# Mutational analysis of a minibinder against a MOSC domain-containing protein

The target is a MOSC domain-containing protein from Gemmatimonadetes.

Target sequence: MTGGGARPRRSGRIDGAAWTLYDAARAPSGVGLGYFVCDDSGMGDRRAALPAGLALADLDDDAFRALWEAGRPLTSTERRVVDDSGAIWLAQGVGPVWAERGSAAGTTGLRLRCISAQCPVVELNGATLSEMSDAELSARLGAPEGVVPSSD

Starting binder sequence: SKFYEKILKKNVKLLAETFEKLIEKLKKQGNYEKAEKFAKMKEELKNKPIKELFDGIEYVIYEIEPYYNQ

This is the structural model for those sequences.
């Protein structure tokens, strides 16, 4: 465990494909974000709002499917990254919250949040997603702050 | 879909209440700059059309999360 405990998750099938839904974030009110990962290759991740206060274990199959159907694909300013420990992270451009649906024009950096575990947010000021490979992003996730601060 | 819109509308009400509590907390701590920022975000949240909420609600959660437990 690299920081906090594992985030809750729930598996389910959508038309024969296996999916895992992660409880990716919760506001104090209980308002949540769900993050769907297809366990089979080739299908893209989805994100959906979760009902406030509802544990993923309490979703029946119909609710699981309804959330999946309402889910949205990642935008061009978002990308999934898996670190060396297998933890799943969402890299997201930092910019306007309400006016742009994934526009890179206004982003001032990247924010990486762990979807699968309670880990500190990693911020990369000035970085853009299009300029960084998965390997570069993963390397930034593997660099502990309290050890030799940088190799530069 | 009407199912997802219902979730979003309830979530907006609950997030607005969270903003109100955070704004009061920040003012009492003397952090008036952040309190003003969150007040603006609360008003945007309450006034956004439902279609815009589909794309933005999760970013709002990420913006407030670092400050909730302070």

All structures and outcomes below are computed predictions, and none has been tested experimentally.

## 1. N11->I/K48->L/D55->E/Y59->L

Mutating the starting binder by N11->I/K48->L/D55->E/Y59->L leaves the modelled interaction about as strong as before. I11 still touches target V31 but cannot make the asparagine's hydrogen bond to the target L50 backbone, and position 48 loses target W98. L59 exchanges the tyrosine's contacts, including a hydrogen bond to target E78, for packing against target W98 and R101, while E55 gains a salt bridge to target R72. Gains and losses may cancel, and the start remains the working design.

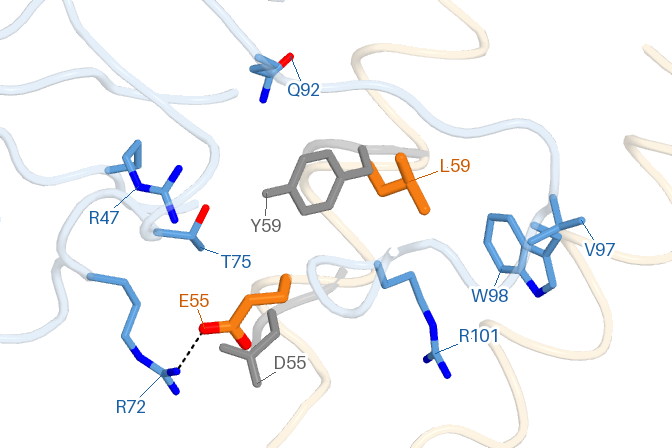
Y59->L and D55->E, with old side chains in gray, new ones in orange and target residues, including R72, W98 and R101, in blue. Throughout, dashed lines are the polar contacts of just the one model drawn; the text follows the consensus of the predictions, so the two can differ.

## 2. N11->F/G56->W/E58->Q/I61->M

The design carrying N11->F/G56->W/E58->Q/I61->M is a far poorer predicted binder. It has no reliable placement on the target, so only the original contacts can be interpreted. Losing the N11 hydrogen bond may contribute, as may disturbing E58 and I61, which both rest against target L33.

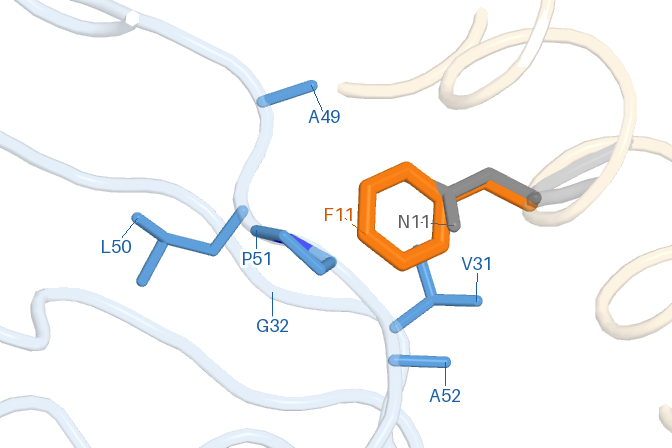
N11->F, superimposed on the earlier pose, near target V31, G32 and L50.

## 3. I61->F

On its own, I61->F is expected to hurt binding severely. In the working design, this helix 3 isoleucine lies against target V31, G32 and L33. Phenylalanine is also hydrophobic, yet the mutant finds no convincing bound position, a result the contacts do not explain.

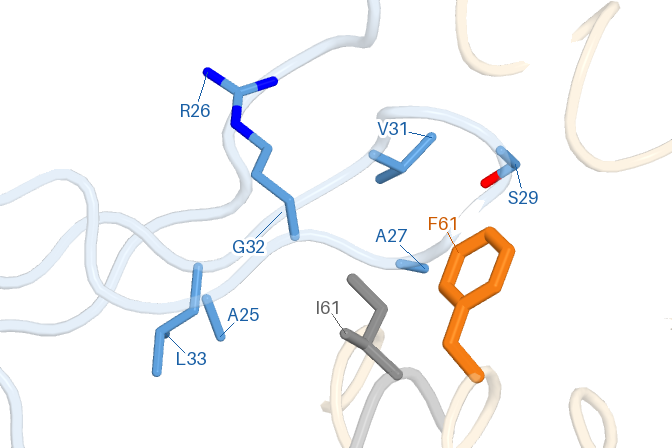
I61->F beside target A25, A27, V31 and L33.

## 4. K48->P/F54->K/E58->D/Y59->L

With K48->P/F54->K/E58->D/Y59->L, the modelled interaction gets much weaker, and the binding geometry becomes uncertain. F54 originally leans on target R72, where a lysine could be repelled. Aspartate also shortens the reach of position 58 toward target L33 and R47, and proline restricts a binder loop. These effects cannot be separated here.

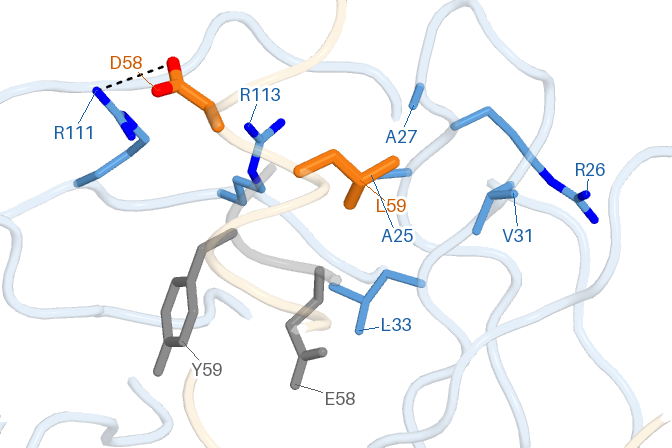
Y59->L and E58->D, shown with target V31, L33, R111 and R113.

## 5. I7->V/I61->V/E63->A/Y68->W

The I7->V/I61->V/E63->A/Y68->W design is expected to be a weaker binder. The valines shorten side chains that meet target P51 and the target V31 to L33 strand, and alanine removes a salt bridge to target R111. These losses are plausible causes, but without a dependable model of the complex, the effect of W68 is unknown.

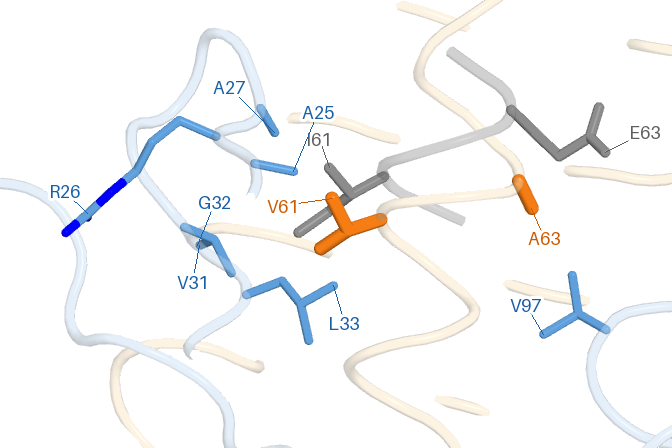
I61->V and E63->A, shown with target A27, V31, L33 and V97.

## 6. L15->I

The mutation L15->I gives a much poorer predicted binder. L15 is one of the helix 1 residues gathered around target V31. Isoleucine branches closer to the backbone, which might spoil that fit or suit the helix less well, although the mutant's placement is too doubtful to tell.

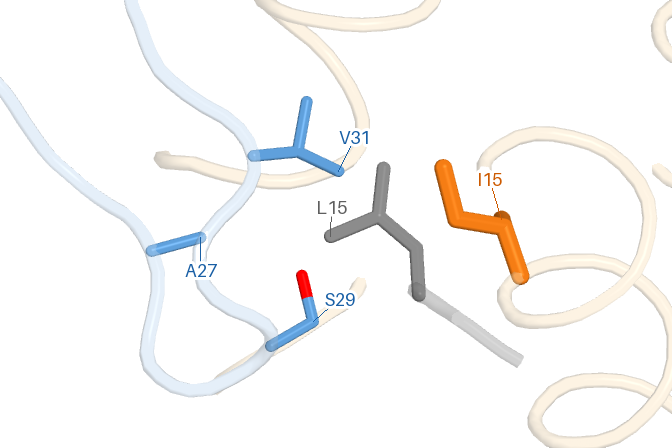
L15->I near target A27, S29 and V31.

## 7. Y4->I

Y4->I is expected to hurt greatly. The tyrosine lies against target A49 and A70 and hydrogen-bonds to the A49 backbone. Isoleucine offers neither the broad ring nor the hydroxyl, which may be why this design has no well-defined position on the target.

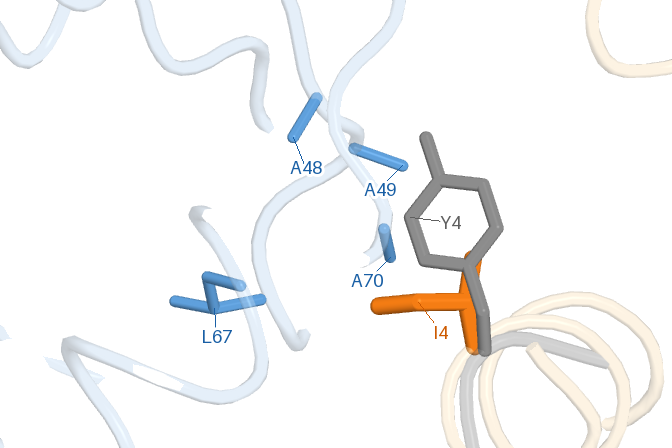
Y4->I, overlaid on the earlier pose, with target A48, A49, L67 and A70.

## 8. E65->K

After E65->K, the modelled interaction gets far weaker. The glutamate forms a salt bridge with target R113, whereas no trustworthy contacts can be assigned to the lysine. Reversing the charge probably replaces attraction with repulsion.

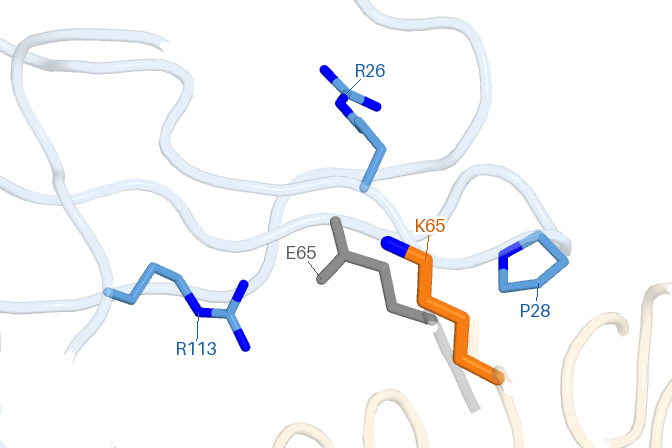
E65->K with target R26, P28 and R113.

## 9. E63->I

The E63->I design is expected to be a much weaker binder. Isoleucine cannot keep the glutamate's salt bridge to target R111, and the binding mode becomes unclear. Together with design 5, which also removes this carboxylate, the result suggests that the starting binder benefits from an acidic residue here.

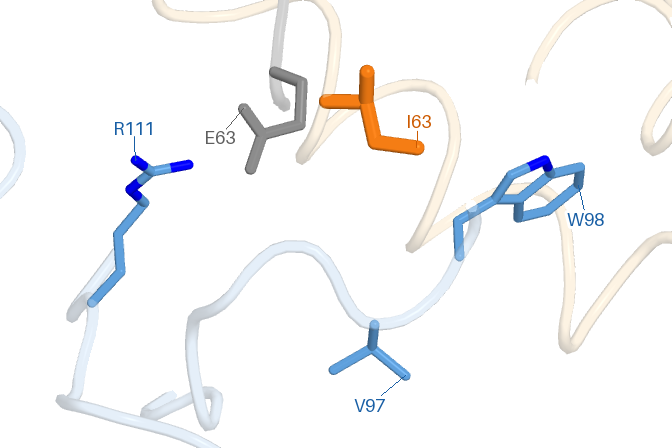
E63->I with target V97, W98 and R111.

## 10. F3->L/L14->I/V60->R/Y62->F

Combining F3->L/L14->I/V60->R/Y62->F yields a far poorer predicted binder, with no credible bound arrangement. The original residues spread across the interface: F3 meets target A66 and L67, L14 meets target V31, V60 meets target W98, and Y62 meets target L33 and R113. Altered shape or the added charge could be responsible, but no mutation is isolated.

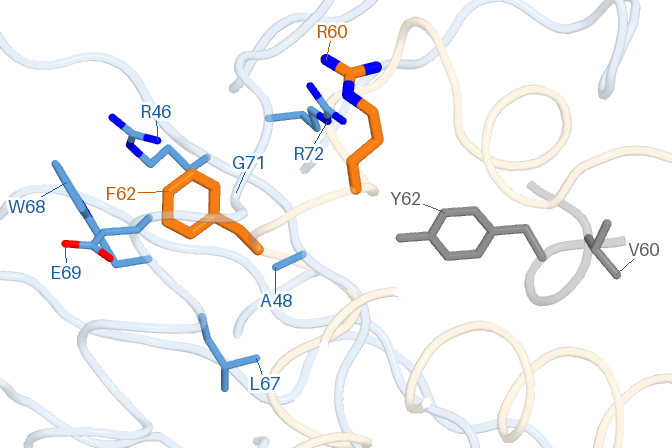
Y62->F and V60->R, placed on the earlier pose, with target R46, L67, W68 and R72.

## 11. Y59->S

Y59->S is expected to help greatly, and this mutant becomes the working design. The tyrosine hydrogen-bonds to target E78 and touches target Q92 and V97, whereas serine makes no lasting contact. Binder E44 and K48 also leave target W98, and binder F3 leaves target L67.

Lost contacts do not in themselves explain a gain. One possibility is that the bulky ring prevents the rest of the binder from seating well. Design 1 also removes it, without benefit, but uses leucine and carries three other mutations.

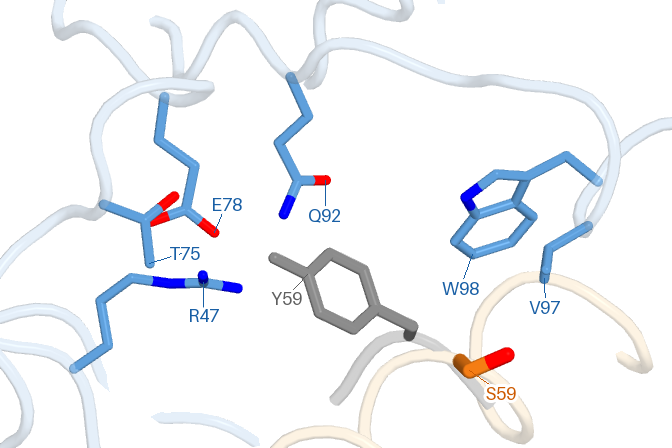
Y59->S near target E78, Q92, V97 and W98.

## 12. S59->K

Introducing S59->K leaves predicted binding essentially unchanged. Lysine reaches target W98, which serine does not, but the extra contact brings no clear advantage. This suggests that the preceding gain owes more to removing tyrosine than to any special property of serine. The working design keeps S59.

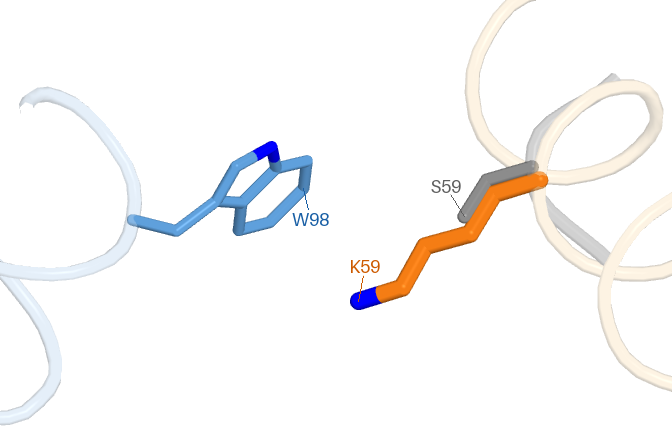
S59->K beside target W98.

## 13. L14->F/E33->Q/K37->R/Y68->G

With L14->F/E33->Q/K37->R/Y68->G, the design is expected to be a far weaker binder, and its orientation is unresolved. Binder E33 and K37, in helix 2, have no persistent target partners, so the other mutations are likelier causes. Phenylalanine enlarges a side chain facing target V31, while glycine removes the ring lying on target P28 and may loosen helix 3.

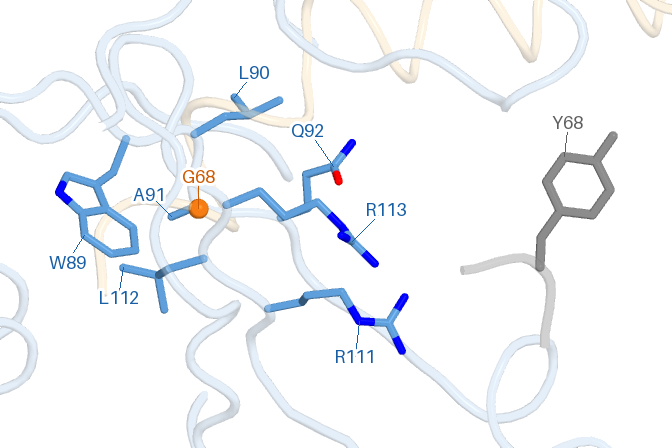
Y68->G, superimposed on the earlier pose, with target L90, Q92, R111 and R113.

## 14. I7->V/F19->L/I61->F/Y68->W

The design carrying I7->V/F19->L/I61->F/Y68->W is a better predicted binder, and all four mutations join S59 in the working design. Where I61 touches target V31, G32 and L33, F61 spans target A25, R26, A27, V31 and L33, covering two strands. W68 retains the tyrosine's contact with target P28 and adds target A27. V7 keeps target A49 and P51 and adds L50, while position 19 stays off the interface. Elsewhere, binder F3 regains target L67, and binder N11 gains a hydrogen bond to the target G32 backbone.

Broader aromatic coverage of this largely nonpolar patch is a plausible explanation, but no single mutation can be credited. I61->F alone is strongly unfavorable in design 3, and I7->V and Y68->W both occur in the poorer design 5. The effect of F61 thus appears to depend on S59, its companion mutations or both.

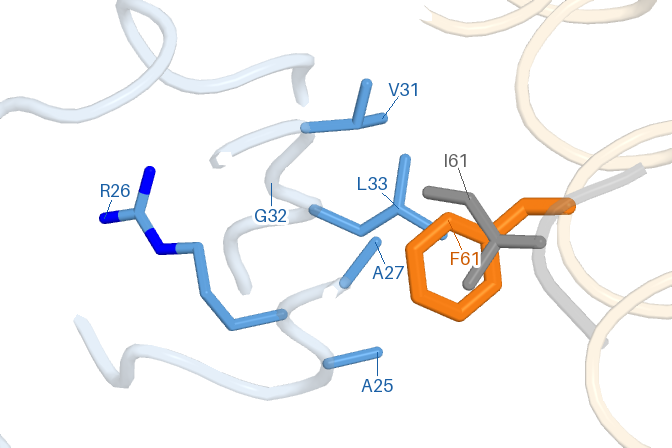
I61->F with target A25, R26, A27, V31, G32 and L33.

## 15. E58->Y

E58->Y is expected neither to help nor to hurt appreciably. In the working design, glutamate touches target L33 and forms a salt bridge with target R47, but sits near the like charge of target E78. Tyrosine lies against all three and hydrogen-bonds to target E78 and Q92. The new bonds and relieved repulsion may simply offset the lost salt bridge, and E58 is retained.

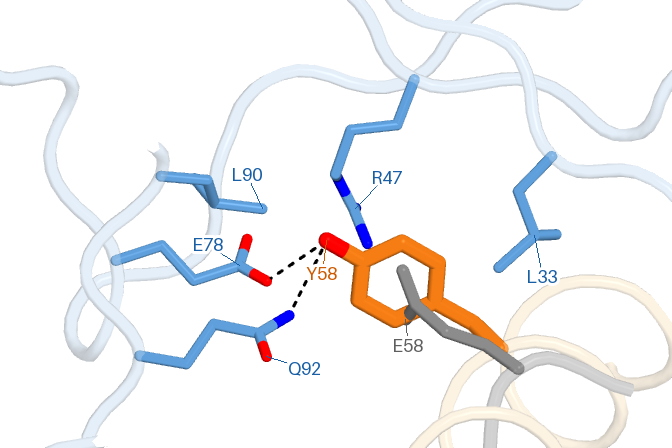
E58->Y among target L33, R47, E78 and Q92.

## 16. Y62->V

After Y62->V, the modelled interaction stays at about the same strength. Tyrosine rests on target L33 and R113, whereas valine contacts target R111 and makes a backbone hydrogen bond with it. The ring seems replaceable, perhaps because the new partner compensates, but the working design keeps Y62.

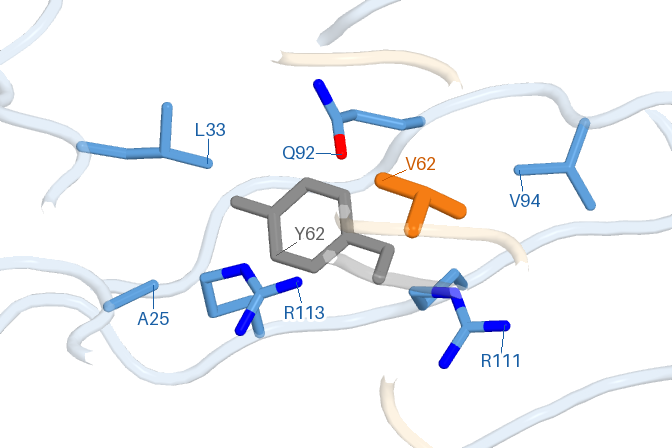
Y62->V near target L33, R111 and R113.

## 17. F3->V/L8->N/F54->W/E58->D

Together, F3->V/L8->N/F54->W/E58->D are expected to hurt severely, leaving no reliable complex to inspect. Valine probably covers less of target A63, A66 and L67 than F3 does, and tryptophan may not fit where F54 meets target R47, A48, A49 and R72. Aspartate could fall short of target R47, while binder L8 only grazes target A49. The individual effects remain unknown, and none of these mutations is kept.

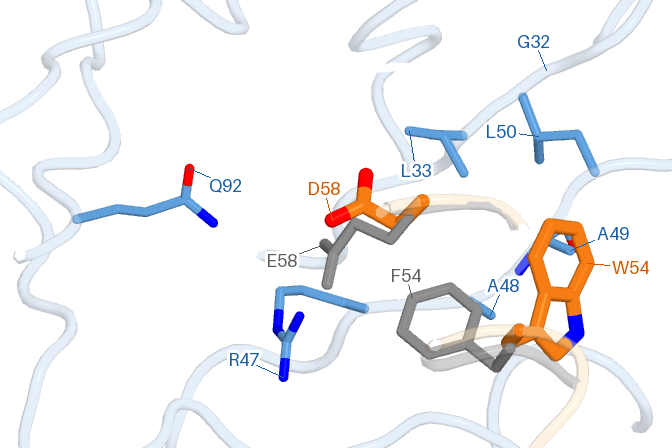
F54->W and E58->D, overlaid on the earlier pose, with target L33, R47, A48 and A49.

## The final design and the target's preferences

The best design is design 14, which differs from the start by I7->V/F19->L/Y59->S/I61->F/Y68->W. It is expected to be a far stronger binder than the start, and its interface is modelled with confidence.

Final binder sequence: SKFYEKVLKKNVKLLAETLEKLIEKLKKQGNYEKAEKFAKMKEELKNKPIKELFDGIESVFYEIEPYWNQ

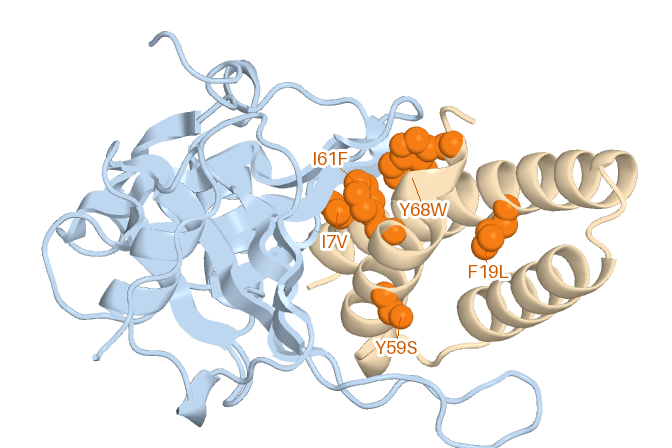
The final complex, with the target in pale blue, the binder in pale orange and side chains that differ from the start as orange spheres.

The predictions favor an interface carried by binder helices 1 and 3. On helix 1, aromatic F3 and Y4 cover the target helix from A63 to A70, and the small hydrophobic V7 meets target A49 to P51. Y4 and N11 supply hydrogen bonds to the target backbone, while L14 and L15 lie against target V31.

On helix 3, the favored arrangement places aromatic F61 and W68 over the target's A25 to L33 segment, and F54 against target R47 to A49 and R72. Acidic D55, E58 and E65 pair with target R72, R47 and R113, respectively. There is some latitude: position 58 also accepts tyrosine, position 59 serine or lysine, and position 62 tyrosine or valine.

The predictions disfavor tyrosine at binder position 59 and, at least in the starting background, isoleucine at 4, 15 or 63 and lysine at 65. Evidence against shrinking F3, replacing F54 or placing glycine at 68 is less direct, since it comes only from combined mutations. Phenylalanine at 61 is favored in the company of the other retained mutations, but not as a lone change to the starting binder.